Designing a nanobody against FlgM

The starting design is a nanobody modelled against a mostly helical surface of an anti-sigma-28 factor FlgM C-terminal domain-containing protein from Calditrichota bacterium. Every structure and every effect on binding described here is a computer prediction, not a measurement.

Target: MKKLISENTIEELYNSGKMRLEVDMADTIVTPQAQNSAQKLGVELVEIKTKSKVSYADKQKIINEVQKHFSGGRFSKSKIENAIHNVLAGLNDLS

Starting design: QVQLVESGGGLVQAGGSLRLSCAASRSISSFFQMGWYRQAPGKQRELVADIDILGSTNYADSVKGRFTIARDNAKNTAYLQMNSLKPEDTAVYYCNAAYFPSRDYELWGQGTQVTVSS

Predicted complex (target, then binder):
């Protein structure tokens, strides 16, 4: 689920004295009302790109592939789960 | 970026031994699979040996019983012990690491030359 930036979000930032909000458009929905409010109140919406994050679906695909690779009954469930955790930890190298 | 650096290649007489090392710039504990490939002049690159995250190994038929692959997570290094070397083993040897079974994300070293004289 994408993050939602609403009119209330902009108003709360303005009232707290924050005049700048960084937004990753790949992960965030900014409503038209929020855009209008930011322009009216002088709150700057700055588009950023964070590093690509592996989606939940991509992680599940990786988990399934590792489980399938080791699906001969030669290894315990806990060994396979540890292998999966180690493989998923390697995603930090890719971001 | 994680990097793989091979070492241990060189010139050796037939019947001799070499041990290749592949040092990673980060932990190798997260690699689903590491392996060695080789390419002789005019030939396609071929798998020599690989080892997965749980230690299961696979070898090309031409090297079984002569070569042994290992990974040492504490040293961030994979090894290929090559015994009873033959002139046919002459090639550039490349280290490879795959993050996942699909191999969509993999790393290659620059290669090390192994030359076996008769």

Numbering runs sequentially along each chain, without an antibody scheme. In CDR1, F32 rests against the target's V66, H69, F70 and V87, while R26 forms a salt bridge with target D93. In CDR2, D52 hydrogen-bonds to target H69, and I53 and L54 cover target F70 and A83. In CDR3, Y99, F100 and Y105 gather around target L94. Each mutant is compared with the reference, the best design so far.

Q: What do R26H and S30Q in CDR1 do alongside Y99L and F100V in CDR3?

A: They are expected to hurt badly. The pose shifts, H26 loses the salt bridge to target D93, and L99 cannot keep tyrosine's hydrogen bond to that residue. The smaller V100 no longer reaches target V87 or L94.

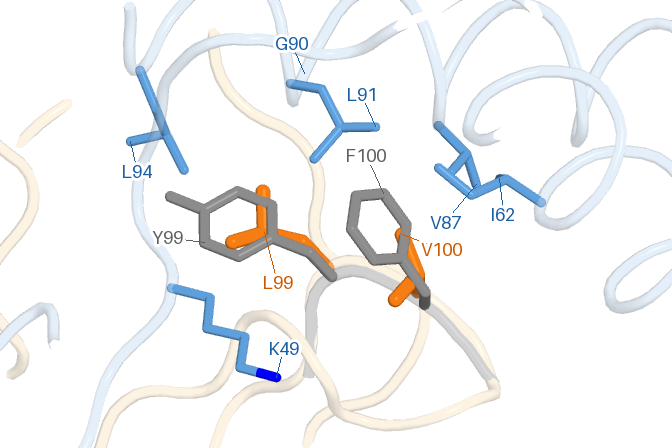
F100V and Y99L near target I62, V87, L91 and L94, with the old binder laid onto the new pose, old side chains gray, new ones orange and target residues blue. These views use one predicted model apiece and draw its polar contacts as dashes; the text goes by what most predictions agree on, which may be fewer bonds.

Q: What about S30A, S56F and S102V, one in each CDR?

A: This mutant is far inferior by the score. Each serine gives up its hydroxyl, and S30 had been hydrogen-bonded to the backbone of target N86. The mutant cannot be placed reliably, so contacts offer no explanation.

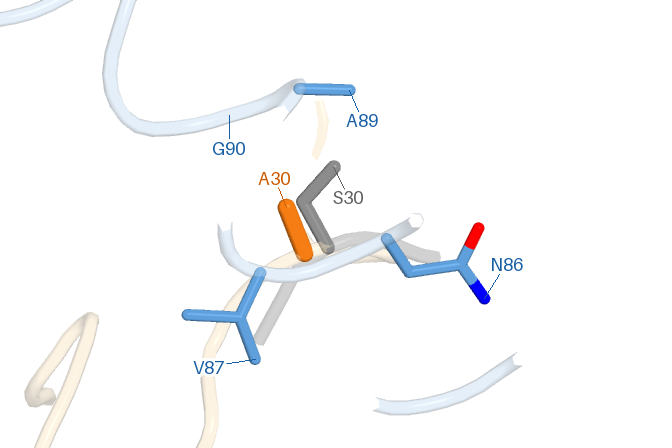
S30A beside target N86, V87, A89 and G90.

Q: How do S29G in CDR1, S56E and S102T fare?

A: They are expected to help, and the mutant becomes the reference. Where S56 only grazed the target's R74–F75 loop, E56 forms a salt bridge with R74 and lies against F75. That charge pairing is a plausible cause, though the pose also shifts. G29 and T102 touch the target only lightly.

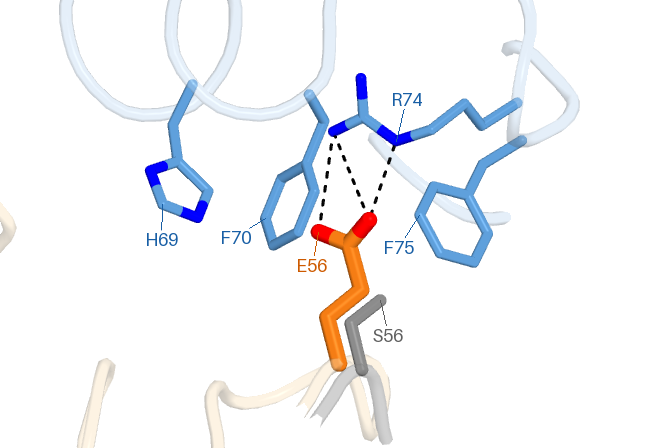
S56E with target H69, F70, R74 and F75.

Q: What follows from G29S, S30G and, in CDR3, Y105F?

A: A large drop in the score. G30 lacks the backbone hydrogen bond that S30 made with target N86, and F105 leaves target L94. Y99 also loses its hydrogen bond to target D93.

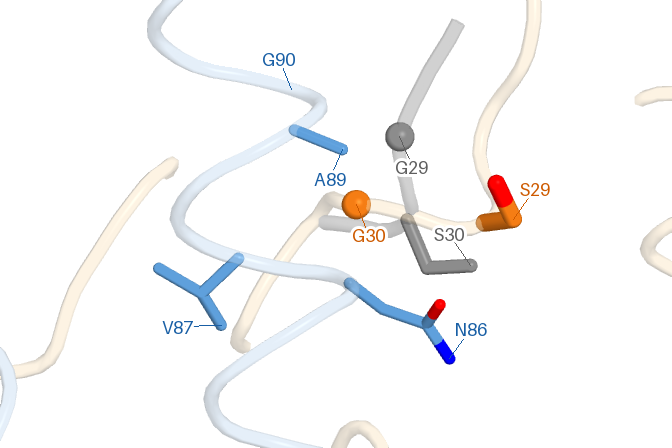
S30G and G29S near target N86, V87, A89 and G90.

Q: And G29S with F100D and T102S?

A: The mutant is superior by the score and is the new reference. D100 keeps target I62 but gives up V87, L91 and L94, and sits near the like charge of target E65, which alone looks unfavorable. However, S102 now hydrogen-bonds to target E65, D104 pairs with target K61, and Y105 reaches target V54. The gain may come from CDR3 resettling as a whole.

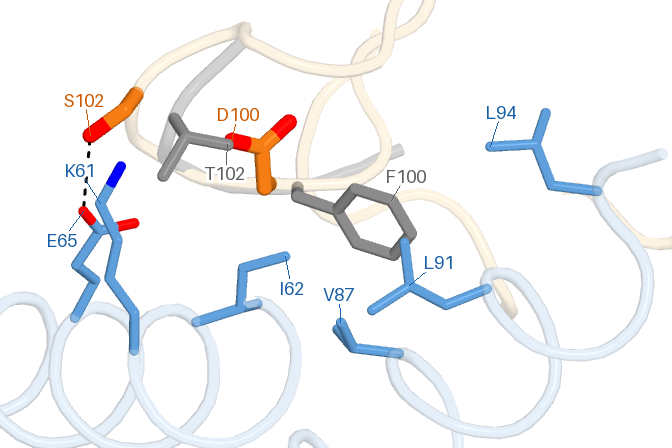
F100D and T102S among target K61, I62, E65, V87, L91 and L94.

Q: What happens with S30L, F32T, D52M and E56V?

A: They are expected to hurt severely, and no dependable pose emerges. The mutations remove the aromatic ring beside target F70 and the groups that bonded to target H69 and R74. Any of these losses could matter.

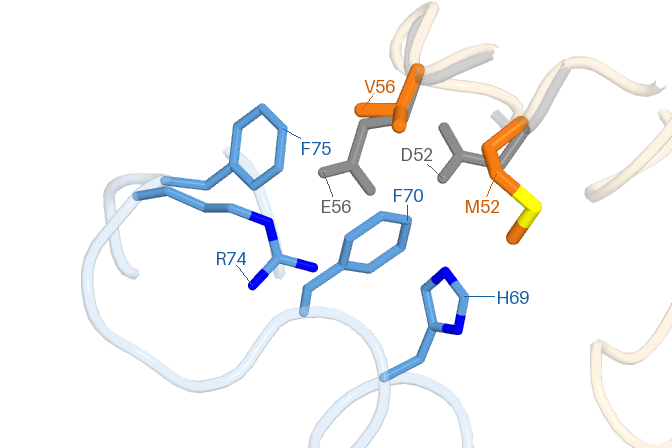
E56V and D52M near target H69, F70, R74 and F75, with the mutant laid onto the reference pose.

Q: What do E56S, D100F and the CDR3 mutation D104N do?

A: By the score, the result is far inferior. The salt bridges to target R74 and K61 both disappear. F100 contacts target I62 and L91, but that added nonpolar contact apparently cannot compensate.

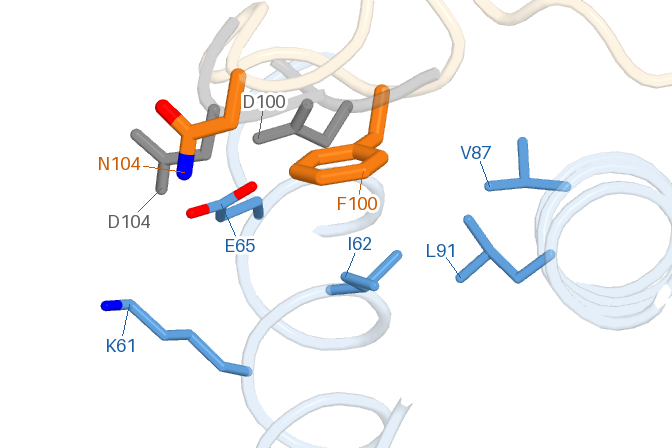
D100F and D104N near target K61, I62, E65, V87 and L91.

Q: How about S30G and Q33F in CDR1, with Y105F and E106Q in CDR3?

A: This set is expected to help and is carried forward as the reference. Q33 had no lasting contact, whereas F33 lies against target H69, a suitable partner for an aromatic ring. F105 loses the hydrogen bond to target D58 but stays against V54, D58, I62 and L94. G30 still only brushes the target, and Q106 stays clear. S30G and Y105F also appeared in an inferior mutant, so their effect may depend on context.

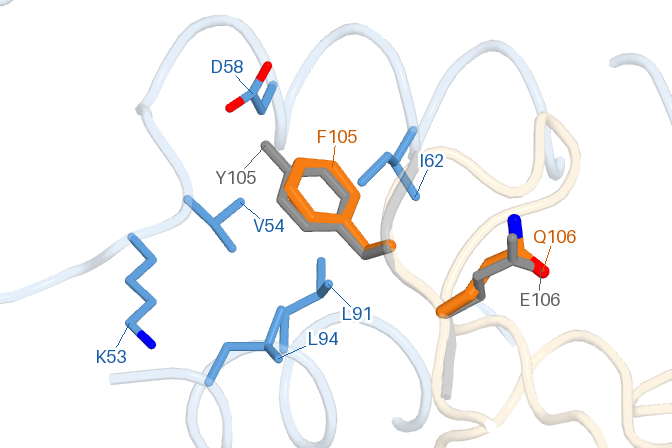
Y105F and E106Q near target V54, D58, I62, L91 and L94.

Q: What comes of D52N and G55E in CDR2, together with F105Y?

A: The score is about level, and the reference stays. N52 keeps the hydrogen bond to target H69, suggesting that a charge is unnecessary there. E55 makes no lasting contact, and Y105 regains the hydrogen bond to target D58 without evident benefit.

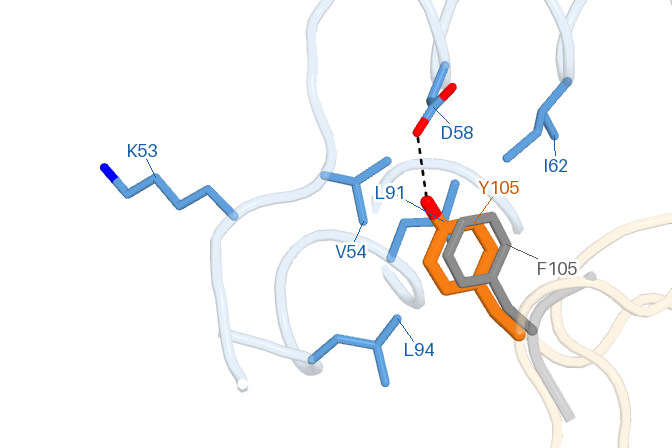
F105Y with target V54, D58, I62, L91 and L94.

Q: What if the mutations are R26K, D52Y and S102K?

A: They are expected to hurt greatly. K26 meets target D93, but Y52 and K102 merely touch target H69 and E65, where their predecessors made hydrogen bonds. F33 also loses target H69, perhaps crowded out by the tyrosine.

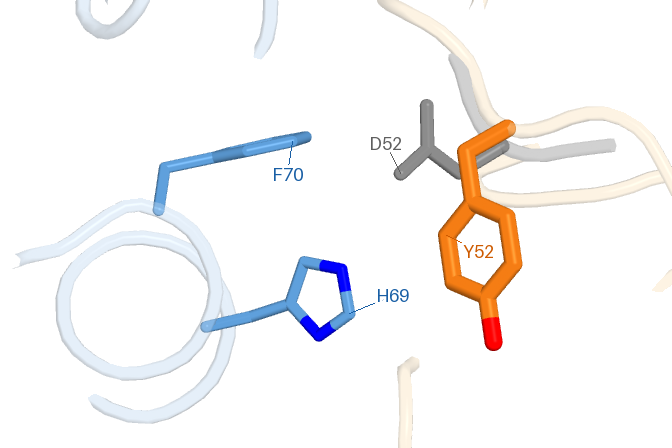
D52Y beside target H69 and F70.

Q: How does the binder respond to S29D, F32K, S102R and F105Y?

A: It is much inferior by the score, with no trustworthy pose. K32 would put a charge beside the target's nonpolar V66 and F70, a likely cost that cannot be separated from the other changes.

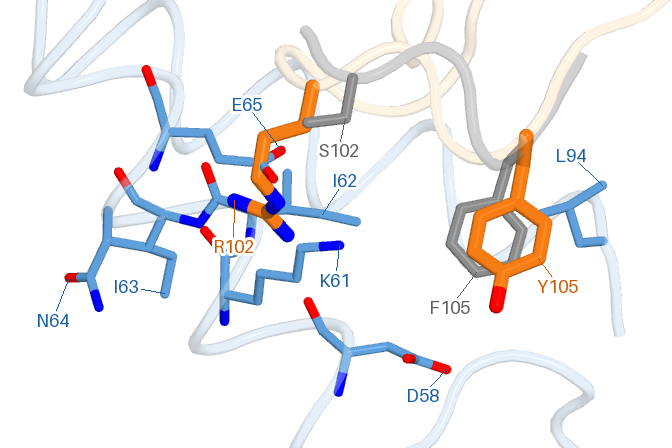
F105Y and S102R near target D58, K61, I62, E65 and L94, with the mutant laid onto the reference pose.

Q: What about G30N, F32Y and F105Y?

A: A large loss in binding is predicted. N30 reaches target A89 and G90, and Y105 bonds to target D58. Y32 hydrogen-bonds to target H69, but D52 loses its own bond there and F33 loses contact. The added hydroxyl may disturb an already occupied site.

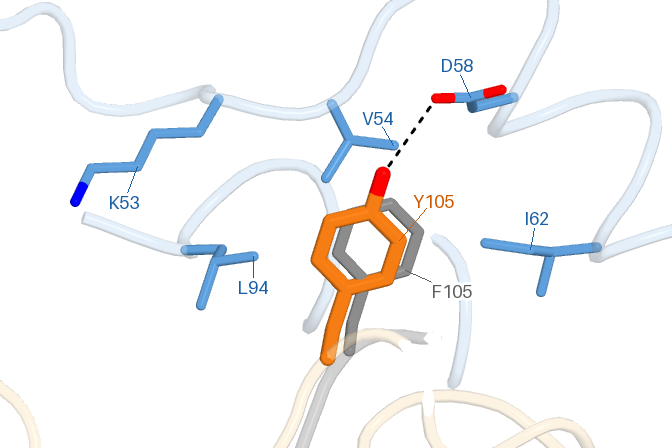
F105Y with target K53, V54, D58, I62 and L94.

Q: What is the effect of S29T, F32W and D52Y?

A: They are expected to hurt considerably. T29 changes little, and W32 keeps phenylalanine's partners. Y52 again lacks the hydrogen bond to target H69, although E56 gains one, and F33 again loses that histidine. The site may have too little room for larger rings.

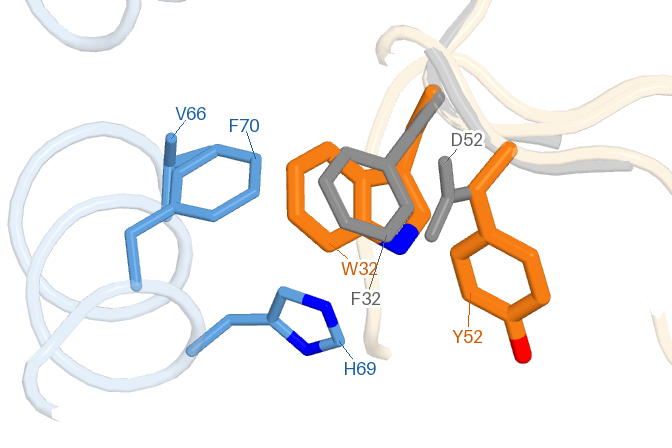
F32W and D52Y with target V66, H69 and F70, the old binder laid onto the new pose.

Q: Where do G30S, E56S and F105Y lead?

A: To a mutant that is inferior by the score. S30 contacts target N86 and Y105 bonds to target D58, but S56 loses the salt bridge to target R74. Since F105Y was tolerated in the level mutant, that bridge is the likeliest explanation.

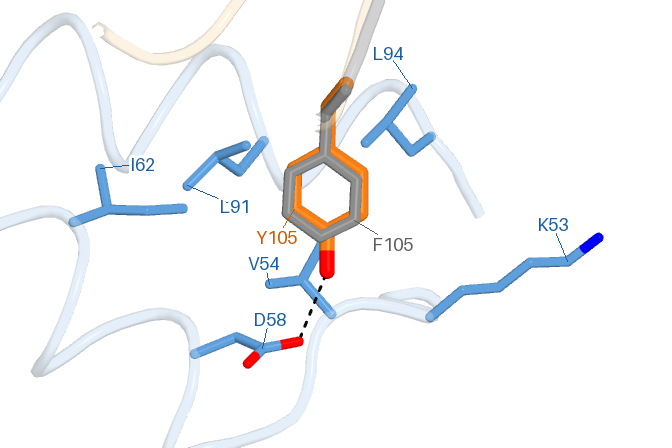
F105Y among target V54, D58, I62, L91 and L94.

Q: And F32E, Y99R, D104I and F105Y?

A: These are expected to hurt badly, leaving the pose uncertain. Charges replace the rings that faced target F70 and L91, and I104 cannot pair with target K61. The chemistry is probably mismatched at several sites.

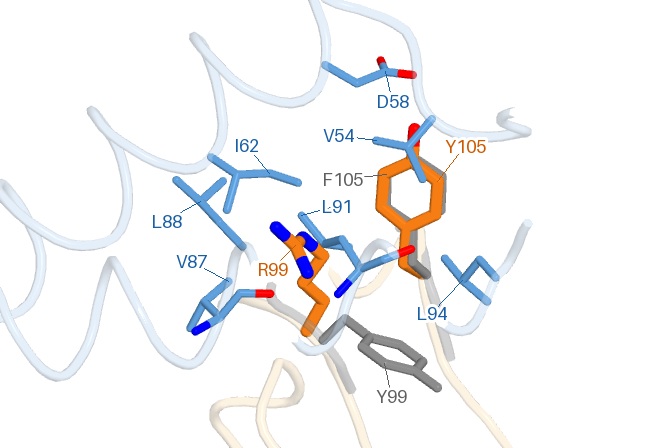
F105Y and Y99R near target V54, D58, I62, L91 and L94, with the mutant laid onto the reference pose.

Q: What do G30L, F32L, E56M and Y99V do?

A: The score marks the mutant as far inferior. L30 touches target G90, but L32 loses target V66, and V99 trades target G90 and L94 for V87. M56 keeps target F75 without the bridge to R74. Nonpolar character alone seems insufficient.

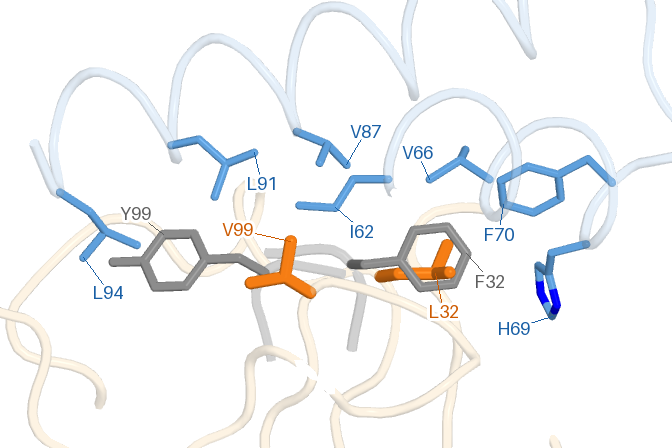
Y99V and F32L near target V66, H69, F70, V87, L91 and L94.

The best design overall carries S30G, Q33F, S56E, F100D, Y105F and E106Q. It is far superior to the start by the score, and its interface is predicted with confidence.

Final design: QVQLVESGGGLVQAGGSLRLSCAASRSISGFFFMGWYRQAPGKQRELVADIDILGETNYADSVKGRFTIARDNAKNTAYLQMNSLKPEDTAVYYCNAAYDPSRDFQLWGQGTQVTVSS

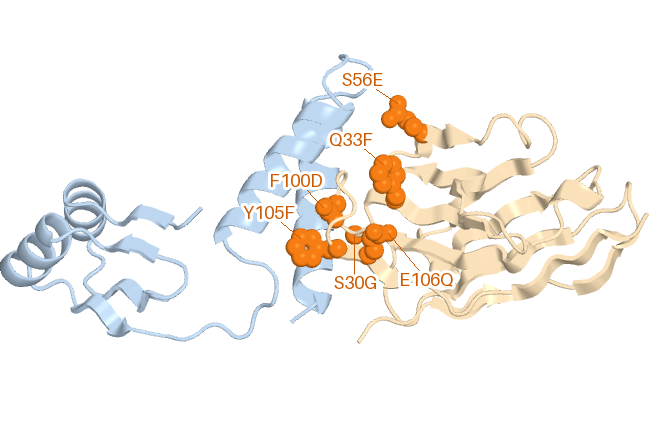
The final complex, with the target pale blue, the binder pale orange and side chains that differ from the start as orange spheres.

The mutations always came in groups, so lessons about single positions are inferences. Around target V66, H69 and F70, the predictions favor phenylalanine at binder position 32, another at 33, and a small hydrogen-bonding aspartate or asparagine at 52. Nonpolar I53 and L54 sit alongside, and glutamate at 56 pairs with target R74.

In CDR3, they favor tyrosine at 99 against target L91 and L94, and phenylalanine or tyrosine at 105 against target V54 and I62. The charged edge formed by target K61 and E65 suits aspartate at 104 and serine at 102, with aspartate accommodated at 100.

The predictions argue against replacing F32, adding bulk at 30 or 52, placing long basic side chains at 102, and giving up the salt bridges to target R74 and K61.